The target is an AlpA family transcriptional regulator from Cardiobacterium hominis.

Target sequence: MIRNISRKEFAARAGLSLRTFDQMIANGQVPTGRKIGSRRFWLEPVVDAWIIRAAGHPYPAPELPEALQAELDDALKNLREAPRDNQPMPA

Starting antibody Fv, with heavy (HC) and light (LC) chains each numbered sequentially: VH: EVQLQQPGPVLVKPGASVRMSCKASGYTFTSYAMNWVKQSHGKSLEWIGIIVARGGKTKYNQKFKGKATLTVDTSSSTAYMELNSLTSEDSAVYYCTRIMIRRLNKFLLDYWGQGTSVTVSS VL: DVVLTQTPLSLPVNIGDQASISCKSTKSLLNIFGQNLLDWYLQKPGQSPQLLIYLASNRFSGVPDRFSGSGSGTDFTLKISRVEAEDLGVYYCFQRLGDMTFGSGTKLEIK

This is the structural model for those sequences.
Amino acid sequence: MIRNISRKEFAARAGLSLRTFDQMIANGQVPTGRKIGSRRFWLEPVVDAWIIRAAGHPYPAPELPEALQAELDDALKNLREAPRDNQPMPA
Amino acid sequence: EVQLQQPGPVLVKPGASVRMSCKASGYTFTSYAMNWVKQSHGKSLEWIGIIVARGGKTKYNQKFKGKATLTVDTSSSTAYMELNSLTSEDSAVYYCTRIMIRRLNKFLLDYWGQGTSVTVSS
Amino acid sequence: DVVLTQTPLSLPVNIGDQASISCKSTKSLLNIFGQNLLDWYLQKPGQSPQLLIYLASNRFSGVPDRFSGSGSGTDFTLKISRVEAEDLGVYYCFQRLGDMTFGSGTKLEIK
């Protein structure tokens, strides 16, 4: 079963504060996800892939459909190209 | 109680293959990945590879590609490693150790098997 | 390829001494989130390794507070404020940025 992951859960899984995570969303450094009203959520494979590739952890990332992979790649590019002062801080 | 059960020592001849098990209990097997680690006598530890229990996806240390093959059987909560074309350099203790998926702050090798000693004969 | 070099390779001590073990990496172990993906393990004689410190400075559950980790980037230190007999064994640093590598090991033993 593929889970939908909330903003709070995504930040917690990444070891980031909500403040830092929200700043990263604003900077395009997190995949877009889906919005329903004011709430945003992500498919769990997308969350896993972003965390693994952004954090550099050694286990294999899930394969994603092409469109989601493109969104992930754009987010990772934004993250790698950010000025040092805008890099994420650990929670 | 979390346990990773590995078989006792084995003696094998050069050129043969060996397949060893790591039977997990006391936790949800499919929420974790299993790592395999080599320790030669008097030497440091070497990471061999990792297999995600759900779906069986693997990643190997380049040094061990072609030497080691990792598999899982989720119905028995057991991970396996096969080593082929054994030489004296493969004589070592081989550990399995788990790592939690999907929680970065829990991405830790927190439980280890007791190890299987493999001796490639003379 | 990341190489972790530990010093000293052998550290003889008396019970009650302070011990300090260095781990140096050929490559920064900071990820983009500012986490140091460097852990410390103890392997007691005849046992499998056990986790002591994760992410450079966090003690794992059940680890006594006489153990502390510090450092960042390429230079890391494990300290034991008062060595006890149960602390004897081989200490390994371990990196997990992109792949996994263990350090050369430091044997803590009685003088």

Every structure and effect on binding here is a computed prediction, presumably a reasonable guess, and none has been measured.

Q: Step 1 makes HC F107->Y, LC F60->A and LC R96->S. HC F107 in CDR-H3 lies against target H57, P58 and Y59, LC R96 in CDR-L3 hydrogen-bonds to target H57 and touches P58, and LC F60 has no steady contact. Verdict?

A: Detrimental, as predicted, so the starting design remains the parent on which changes are made. The variant cannot be placed reliably on the target, leaving no contacts to explain why.

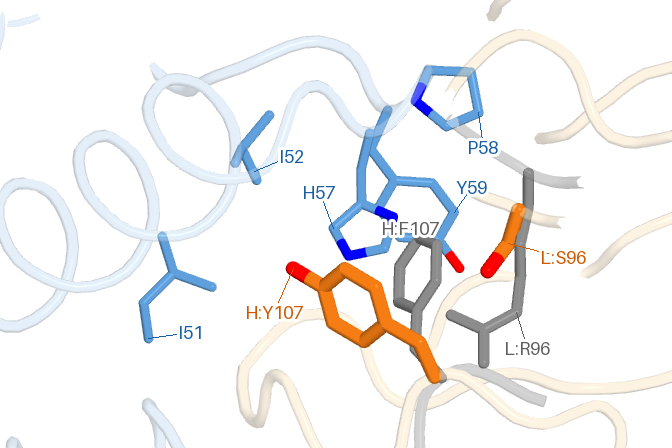
HC F107->Y and LC R96->S near target H57, P58 and Y59, with old side chains gray, new ones orange and target residues blue. Dashes in these pictures mark polar contacts in a single prediction; some don't hold up in repeat predictions, and the text doesn't count them.

Q: Step 2 makes HC V52->L, LC I32->F and LC L97->F. The old residues touch target P60, A54 and L79, and G56, respectively. Plainly, does this help or harm binding?

A: Neither, really, in the prediction, and the parent stays. All keep their partners and LC F32 also reaches target R80, so the extra bulk seems tolerated but unrewarded.

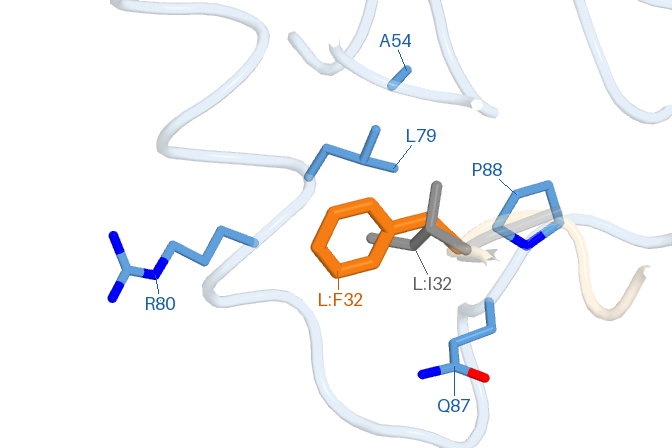
LC I32->F near target A54, L79 and R80.

Q: Step 3 makes HC A33->Y, HC I50->V, HC L104->I and LC I32->S. HC A33 in CDR-H1 has no steady partner, HC I50 touches target Y59, and LC I32 meets target A54 and L79. HC L104 touches target A14 and H57 and hydrogen-bonds to R13, backbone to backbone. Is binding left intact?

A: Yes, and it is predicted to improve, making this the parent. HC Y33 rests against target Y59 and P60 and hydrogen-bonds to the P60 backbone. HC V50 moves to target P60, HC I104 trades target H57 for I51 and A55, and LC S32 keeps only target L79. HC I99 and LC M100 also come against target Y59. The new ring and hydroxyl plausibly fill space that alanine leaves empty, though no change is isolated.

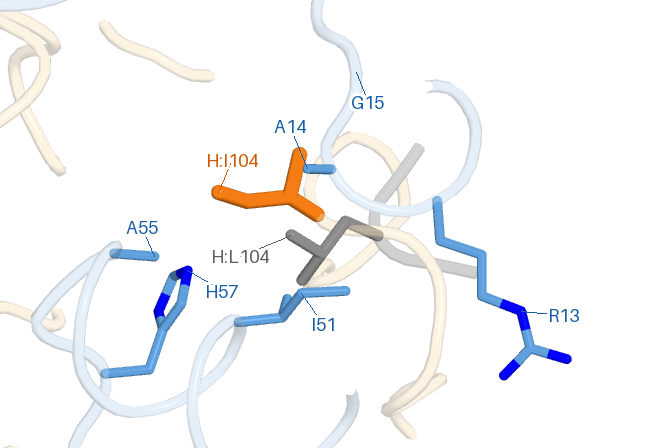
HC L104->I among target R13, A14, I51, A55 and H57.

Q: Step 4 makes HC I104->T in CDR-H3, where isoleucine touches target A14, I51 and A55 and holds the backbone bond to R13. Is it positive, negative or null for affinity?

A: Positive, most likely, with a large predicted gain, and it joins the parent. HC T104 only grazes target R13 and I51. HC R103 gains a salt bridge to target E44 but nears the like-charged R3, while HC R102 leaves both the repulsive target R13 and its bridge to D48. A smaller, polar residue may let the loop settle better, but these mixed contacts do not explain so large a gain.

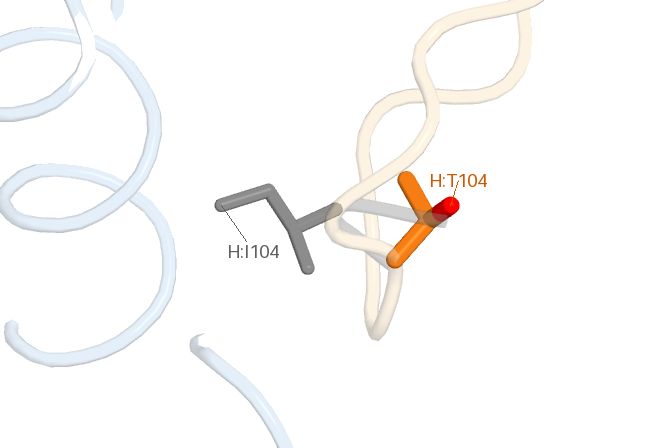
HC I104->T, with the old binder laid onto the new pose.

Q: Step 5 makes HC I99->D in CDR-H3, replacing an isoleucine that leans on target Y59. Would you label it gain, loss or neutral?

A: A predicted loss, so isoleucine stays. HC D99 still touches target Y59 and adds a hydrogen bond to it, while HC K59 loses its bond to the target P58 backbone. The new bond probably cannot repay the cost of stripping water from a carboxylate.

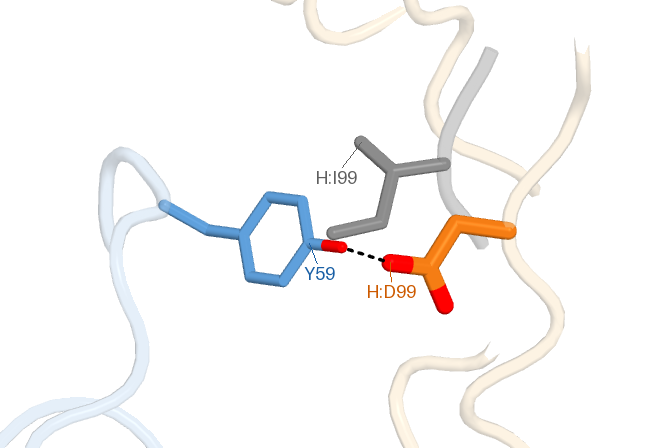
HC I99->D beside target Y59.

Q: Step 6 makes HC R54->K, HC I99->D and HC T104->I. HC R54 in CDR-H2 has no regular contact, HC I99 touches target Y59, and HC T104 skims target R13 and I51. What is the verdict?

A: Strongly detrimental, by prediction, and nothing is kept. HC D99 again bonds to target Y59, HC I104 regains its backbone bond to target R13, and HC R102 returns near that arginine. Repeating step 5 while undoing step 4 likely accounts for the drop.

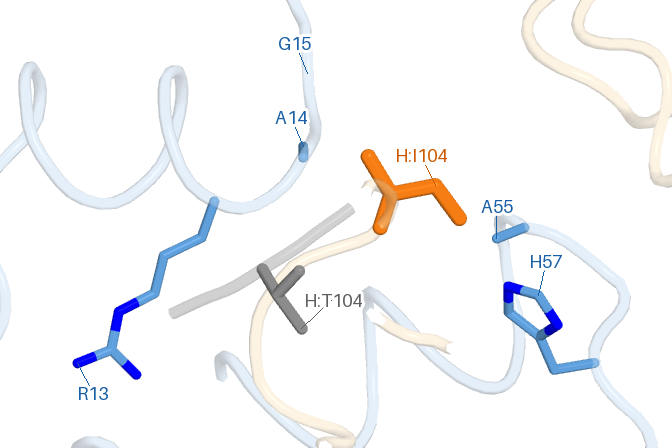
HC T104->I near target R13, A14 and A55, with the old binder laid onto the new pose.

Q: Step 7 makes HC Y33->M, HC K57->L, HC R102->H and LC Q35->V. HC Y33 holds target Y59 and P60, HC K57 touches target P60, HC R102 forms a salt bridge with target E44, and LC Q35 brushes target A55. Does this help or harm?

A: It harms predicted binding greatly, and the parent stands. HC M33 keeps only target Y59, and HC H102 loses the bridge. HC L57 still meets target P60, and LC V35 reaches target P90. Losing the tyrosine's hydrogen bond and the arginine's charge may both matter.

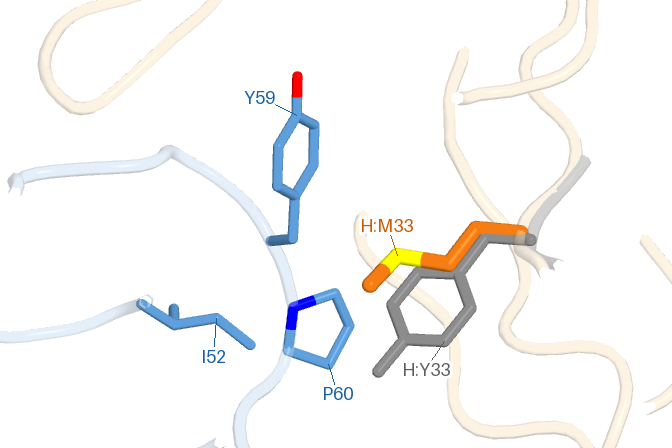
HC Y33->M near target I52, Y59 and P60, with the old binder laid onto the new pose.

Q: Step 8 makes LC R96->S alone, replacing the arginine that bonds to target H57 and lies against P58. Does binding stay intact?

A: No, it is predicted to be badly impaired, so the parent is unchanged. LC S96 only skims target G56, H57 and P58. HC R103 stops leaning on target E44, while HC R102 regains its bridge to target D48. Serine seems too short to replace arginine's contacts, at least alongside this version of CDR-H3.

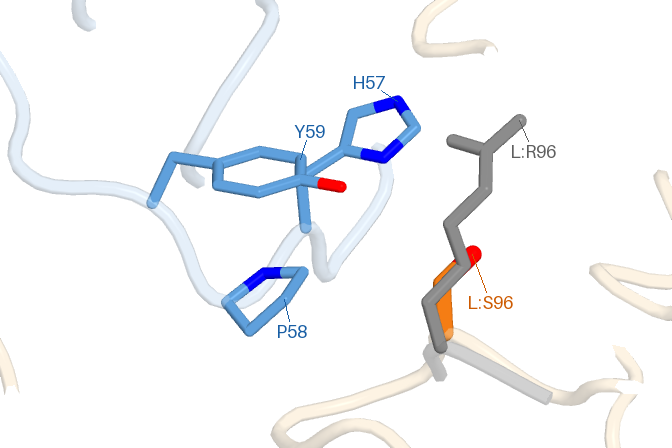
LC R96->S beside target H57, P58 and Y59.

Q: Step 9 makes HC F107->L, LC L37->I and LC D99->K. HC F107 nestles among target I51, I52, H57 and Y59, LC L37 touches target H57, and LC D99 grazes target P58. Positive, negative or null for affinity?

A: Negative, most likely, by a wide computed margin, and none is kept. HC L107 loses target I51 and I52, while both LC positions keep their contacts. Leucine probably underfills the ring's space, though the LC charge reversal could contribute.

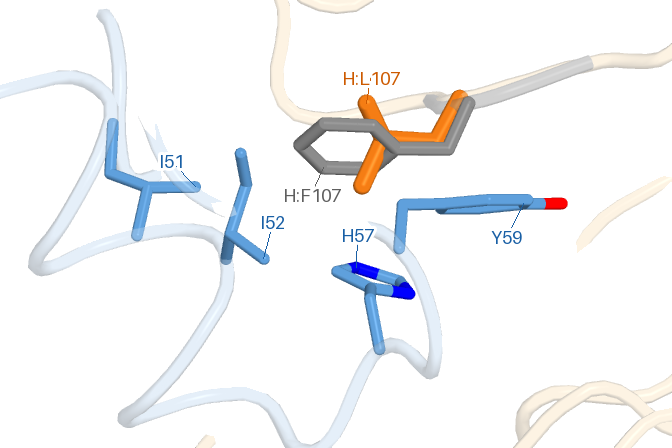
HC F107->L among target I51, I52, H57 and Y59.

Q: Step 10 makes HC Y33->A, HC I99->D, HC R103->G and HC F107->Y. HC Y33, I99 and F107 all touch target Y59, while HC R103 bridges to target E44 but sits near R3 and R13. Gain, loss or neutral?

A: A large predicted loss, leaving the parent in place. The pose shifts, HC A33 loses steady contact, HC G103 gives up the bridge, HC Y107 misses target I52, and HC D99 bonds to target Y59. Disturbing several neighbours of that tyrosine together is a plausible cause.

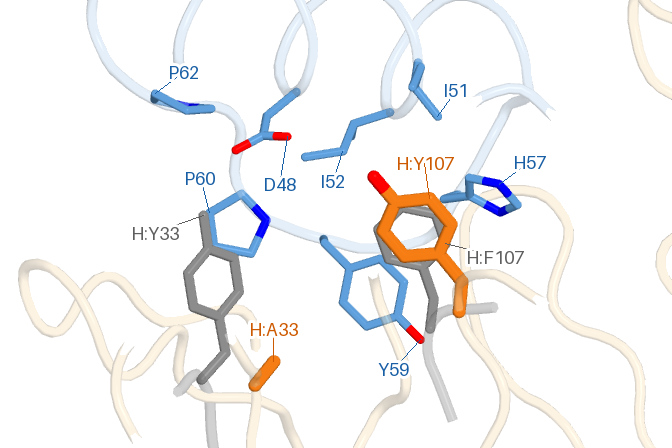
HC F107->Y and HC Y33->A around target I51, I52, H57, Y59 and P60.

Q: Step 11 makes LC L97->F alone, where the CDR-L3 leucine rests on target G56. Your verdict?

A: Neutral in the prediction, so leucine stays. LC F97 meets the same glycine and finds no new partner, suggesting there is no pocket here for a larger ring to fill.

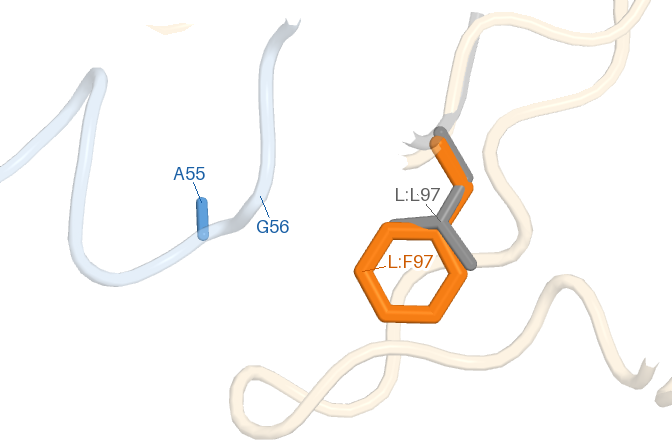
LC L97->F beside target A55 and G56.

Q: Step 12 makes HC R54->K, HC R103->G and LC R96->S. HC R54 lacks a steady partner, HC R103 pairs with target E44 near R3 and R13, and LC R96 engages target H57 and P58. Plainly, help or harm?

A: It helps predicted binding, and all three enter the parent. HC K54 and G103 make no lasting contact, and LC S96 touches target P58. HC I101 moves from target Y59 to D48 and P62, and HC R102 again nears target R13. Glycine may relieve repulsion and free CDR-H3 to rearrange, but its share is not isolated. Since LC R96->S alone is predicted to hurt, its effect seems to depend on the accompanying changes.

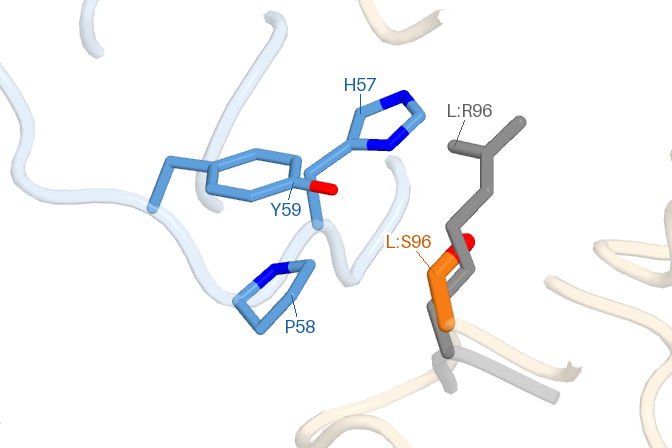
LC R96->S near target H57, P58 and Y59.

Q: Step 13 makes HC K57->L, HC R102->K and HC F107->Y. HC K57 touches target P60 and forms a salt bridge with E63, HC R102 bridges to target E44 and D48, and HC F107 meets target I51, I52, H57 and Y59. Is binding preserved?

A: No, modelled binding weakens, and the parent remains. HC Y107 keeps the same neighbours, but HC L57 hardly reaches the target, and HC K102 touches target E44 without bridging. The lost charge pairs are the likeliest explanation.

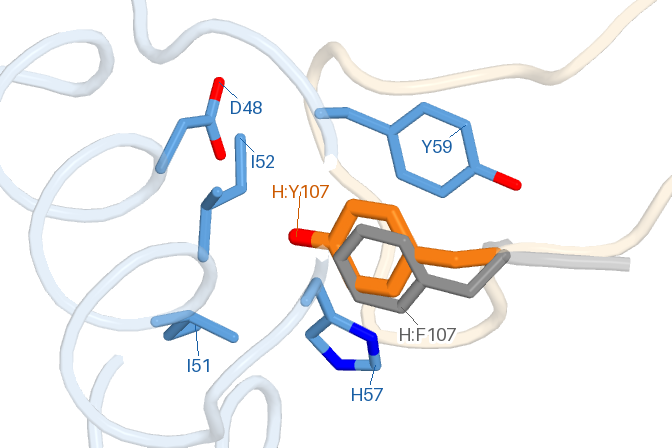
HC F107->Y among target I51, I52, H57 and Y59.

Q: Step 14 makes HC I99->D, HC T104->I and HC N105->V. HC I99 touches target Y59, while the other two now have no stable contact. Do you rate it positive, negative or null?

A: Negative, most likely, with a steep predicted fall, so it is dropped. No reliable arrangement emerges to show why, though steps 4 and 5 cast suspicion on HC I104 and D99.

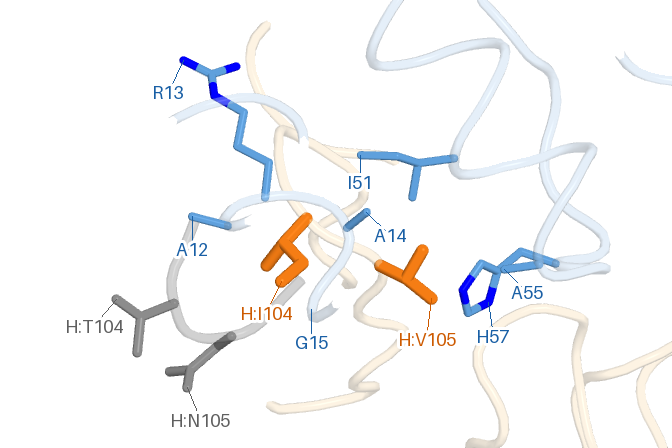
HC T104->I and HC N105->V near target R13, A14 and I51, with the variant laid onto the parent's pose.

Q: Step 15 makes HC I99->D, HC R102->K, HC K106->Y and LC M100->V. HC I99 touches target Y59, HC R102 pairs with target E44 and D48, HC K106 hydrogen-bonds to the target R13 backbone, and LC M100 lies against target P58 and Y59. Which label fits: gain, loss or neutral?

A: Loss, predicted to be large, and the parent is retained. The complex is too uncertain for contacts to be read. Each change alters a residue that contacts the target, so the damage may be shared.

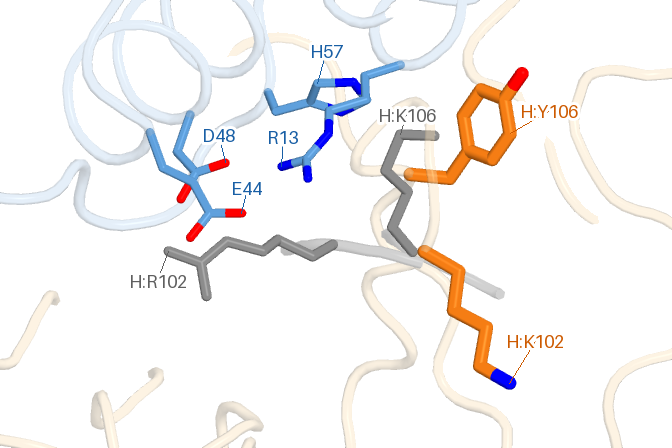
HC R102->K and HC K106->Y near target R13, E44 and D48, with the variant laid onto the parent's pose.

Q: Step 16 makes HC I99->D alone in the current parent, whose isoleucine still rests on target Y59. Verdict on this change?

A: Severely detrimental, as computed, so isoleucine stays. HC D99 bonds to target Y59, but the pose shifts: HC Y33 and V50 no longer lie against target P60, and HC I101 leaves target D48. Accommodating a charge here seems to disturb the surrounding fit.

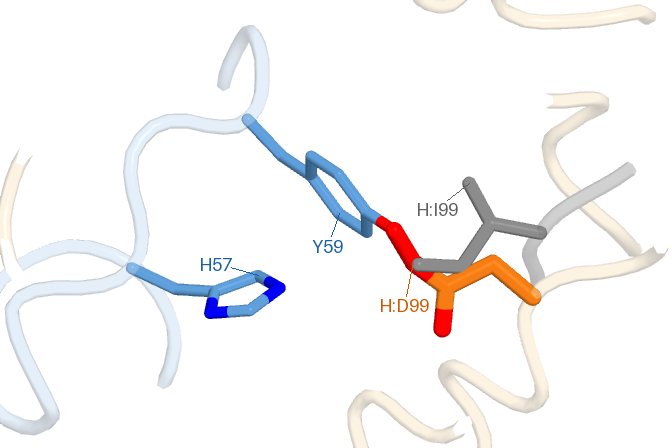
HC I99->D near target H57 and Y59.

Q: Step 17 makes HC K57->Q, HC R102->P, LC L37->I and LC S96->R. HC K57 pairs with target E63 and HC R102 with target E44 and D48, while LC L37 and S96 touch target H57 and P58, respectively. Does it help or harm?

A: It harms predicted binding sharply and is not kept. LC R96 restores its hydrogen bond to target H57, but LC I37 only grazes that histidine, and HC Q57 and P102 form no salt bridges. Those losses, perhaps with proline constraining the loop, appear to outweigh the recovered bond.

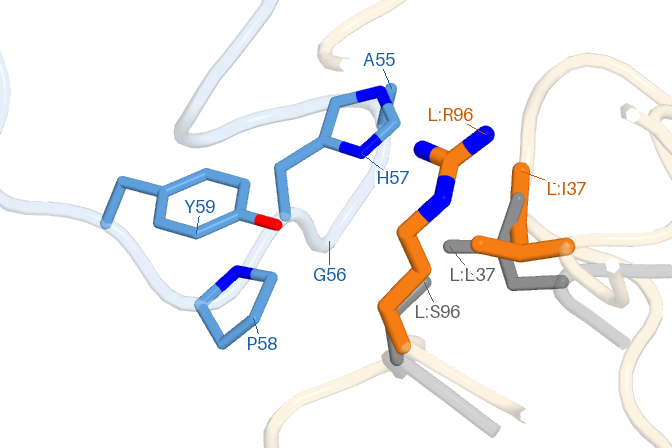
LC S96->R and LC L37->I near target G56, H57 and P58.

The best design comes from step 12 and is predicted to bind far better than the start. It carries HC A33->Y, I50->V, R54->K, R103->G and L104->T, with LC I32->S and R96->S.

Its sequence: VH: EVQLQQPGPVLVKPGASVRMSCKASGYTFTSYYMNWVKQSHGKSLEWIGVIVAKGGKTKYNQKFKGKATLTVDTSSSTAYMELNSLTSEDSAVYYCTRIMIRGTNKFLLDYWGQGTSVTVSS VL: DVVLTQTPLSLPVNIGDQASISCKSTKSLLNSFGQNLLDWYLQKPGQSPQLLIYLASNRFSGVPDRFSGSGSGTDFTLKISRVEAEDLGVYYCFQSLGDMTFGSGTKLEIK

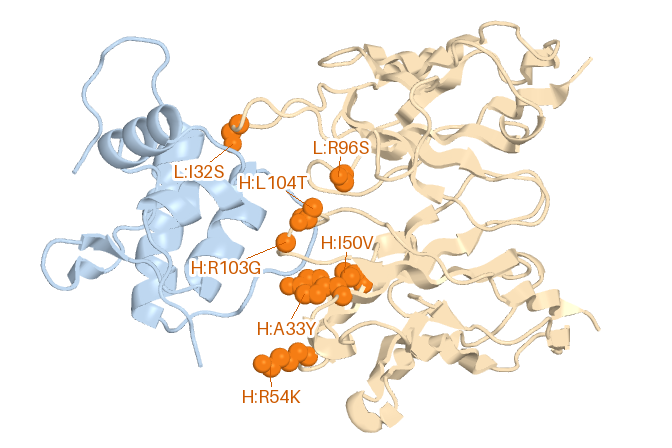
The whole final complex, with the target pale blue, the binder pale orange and side chains that differ from the start as orange spheres.

The predictions favor a binder that surrounds the target loop from G56 to P60 with nonpolar side chains and hydrogen-bonds to its backbone. Target Y59 is best served by aromatic HC Y33 and F107 and hydrophobic HC I99 and LC M100, while HC V50 and V52 cover target P60. HC Y33, HC K59 and LC G98 bond to the backbone of target P60, P58 and G56, respectively. Nearby, the ring of LC F33 covers target L16, W50, A54 and A55, though no step tests it.

They also favor positive charge facing acids: arginine at HC 102 for target E44 and D48, and lysine at HC 57 for target E63. Support for these, as for HC Y33 and F107, comes from combined changes. Threonine clearly outperforms isoleucine at HC 104, while serine at LC 96 is favored only in company with HC G103 and K54.

The predictions argue against aspartate at HC 99 despite its added hydrogen bond, against shrinking the aromatics around target Y59, and against giving up the salt bridges of HC K57 and R102. Extra bulk at LC 97 brings no expected benefit.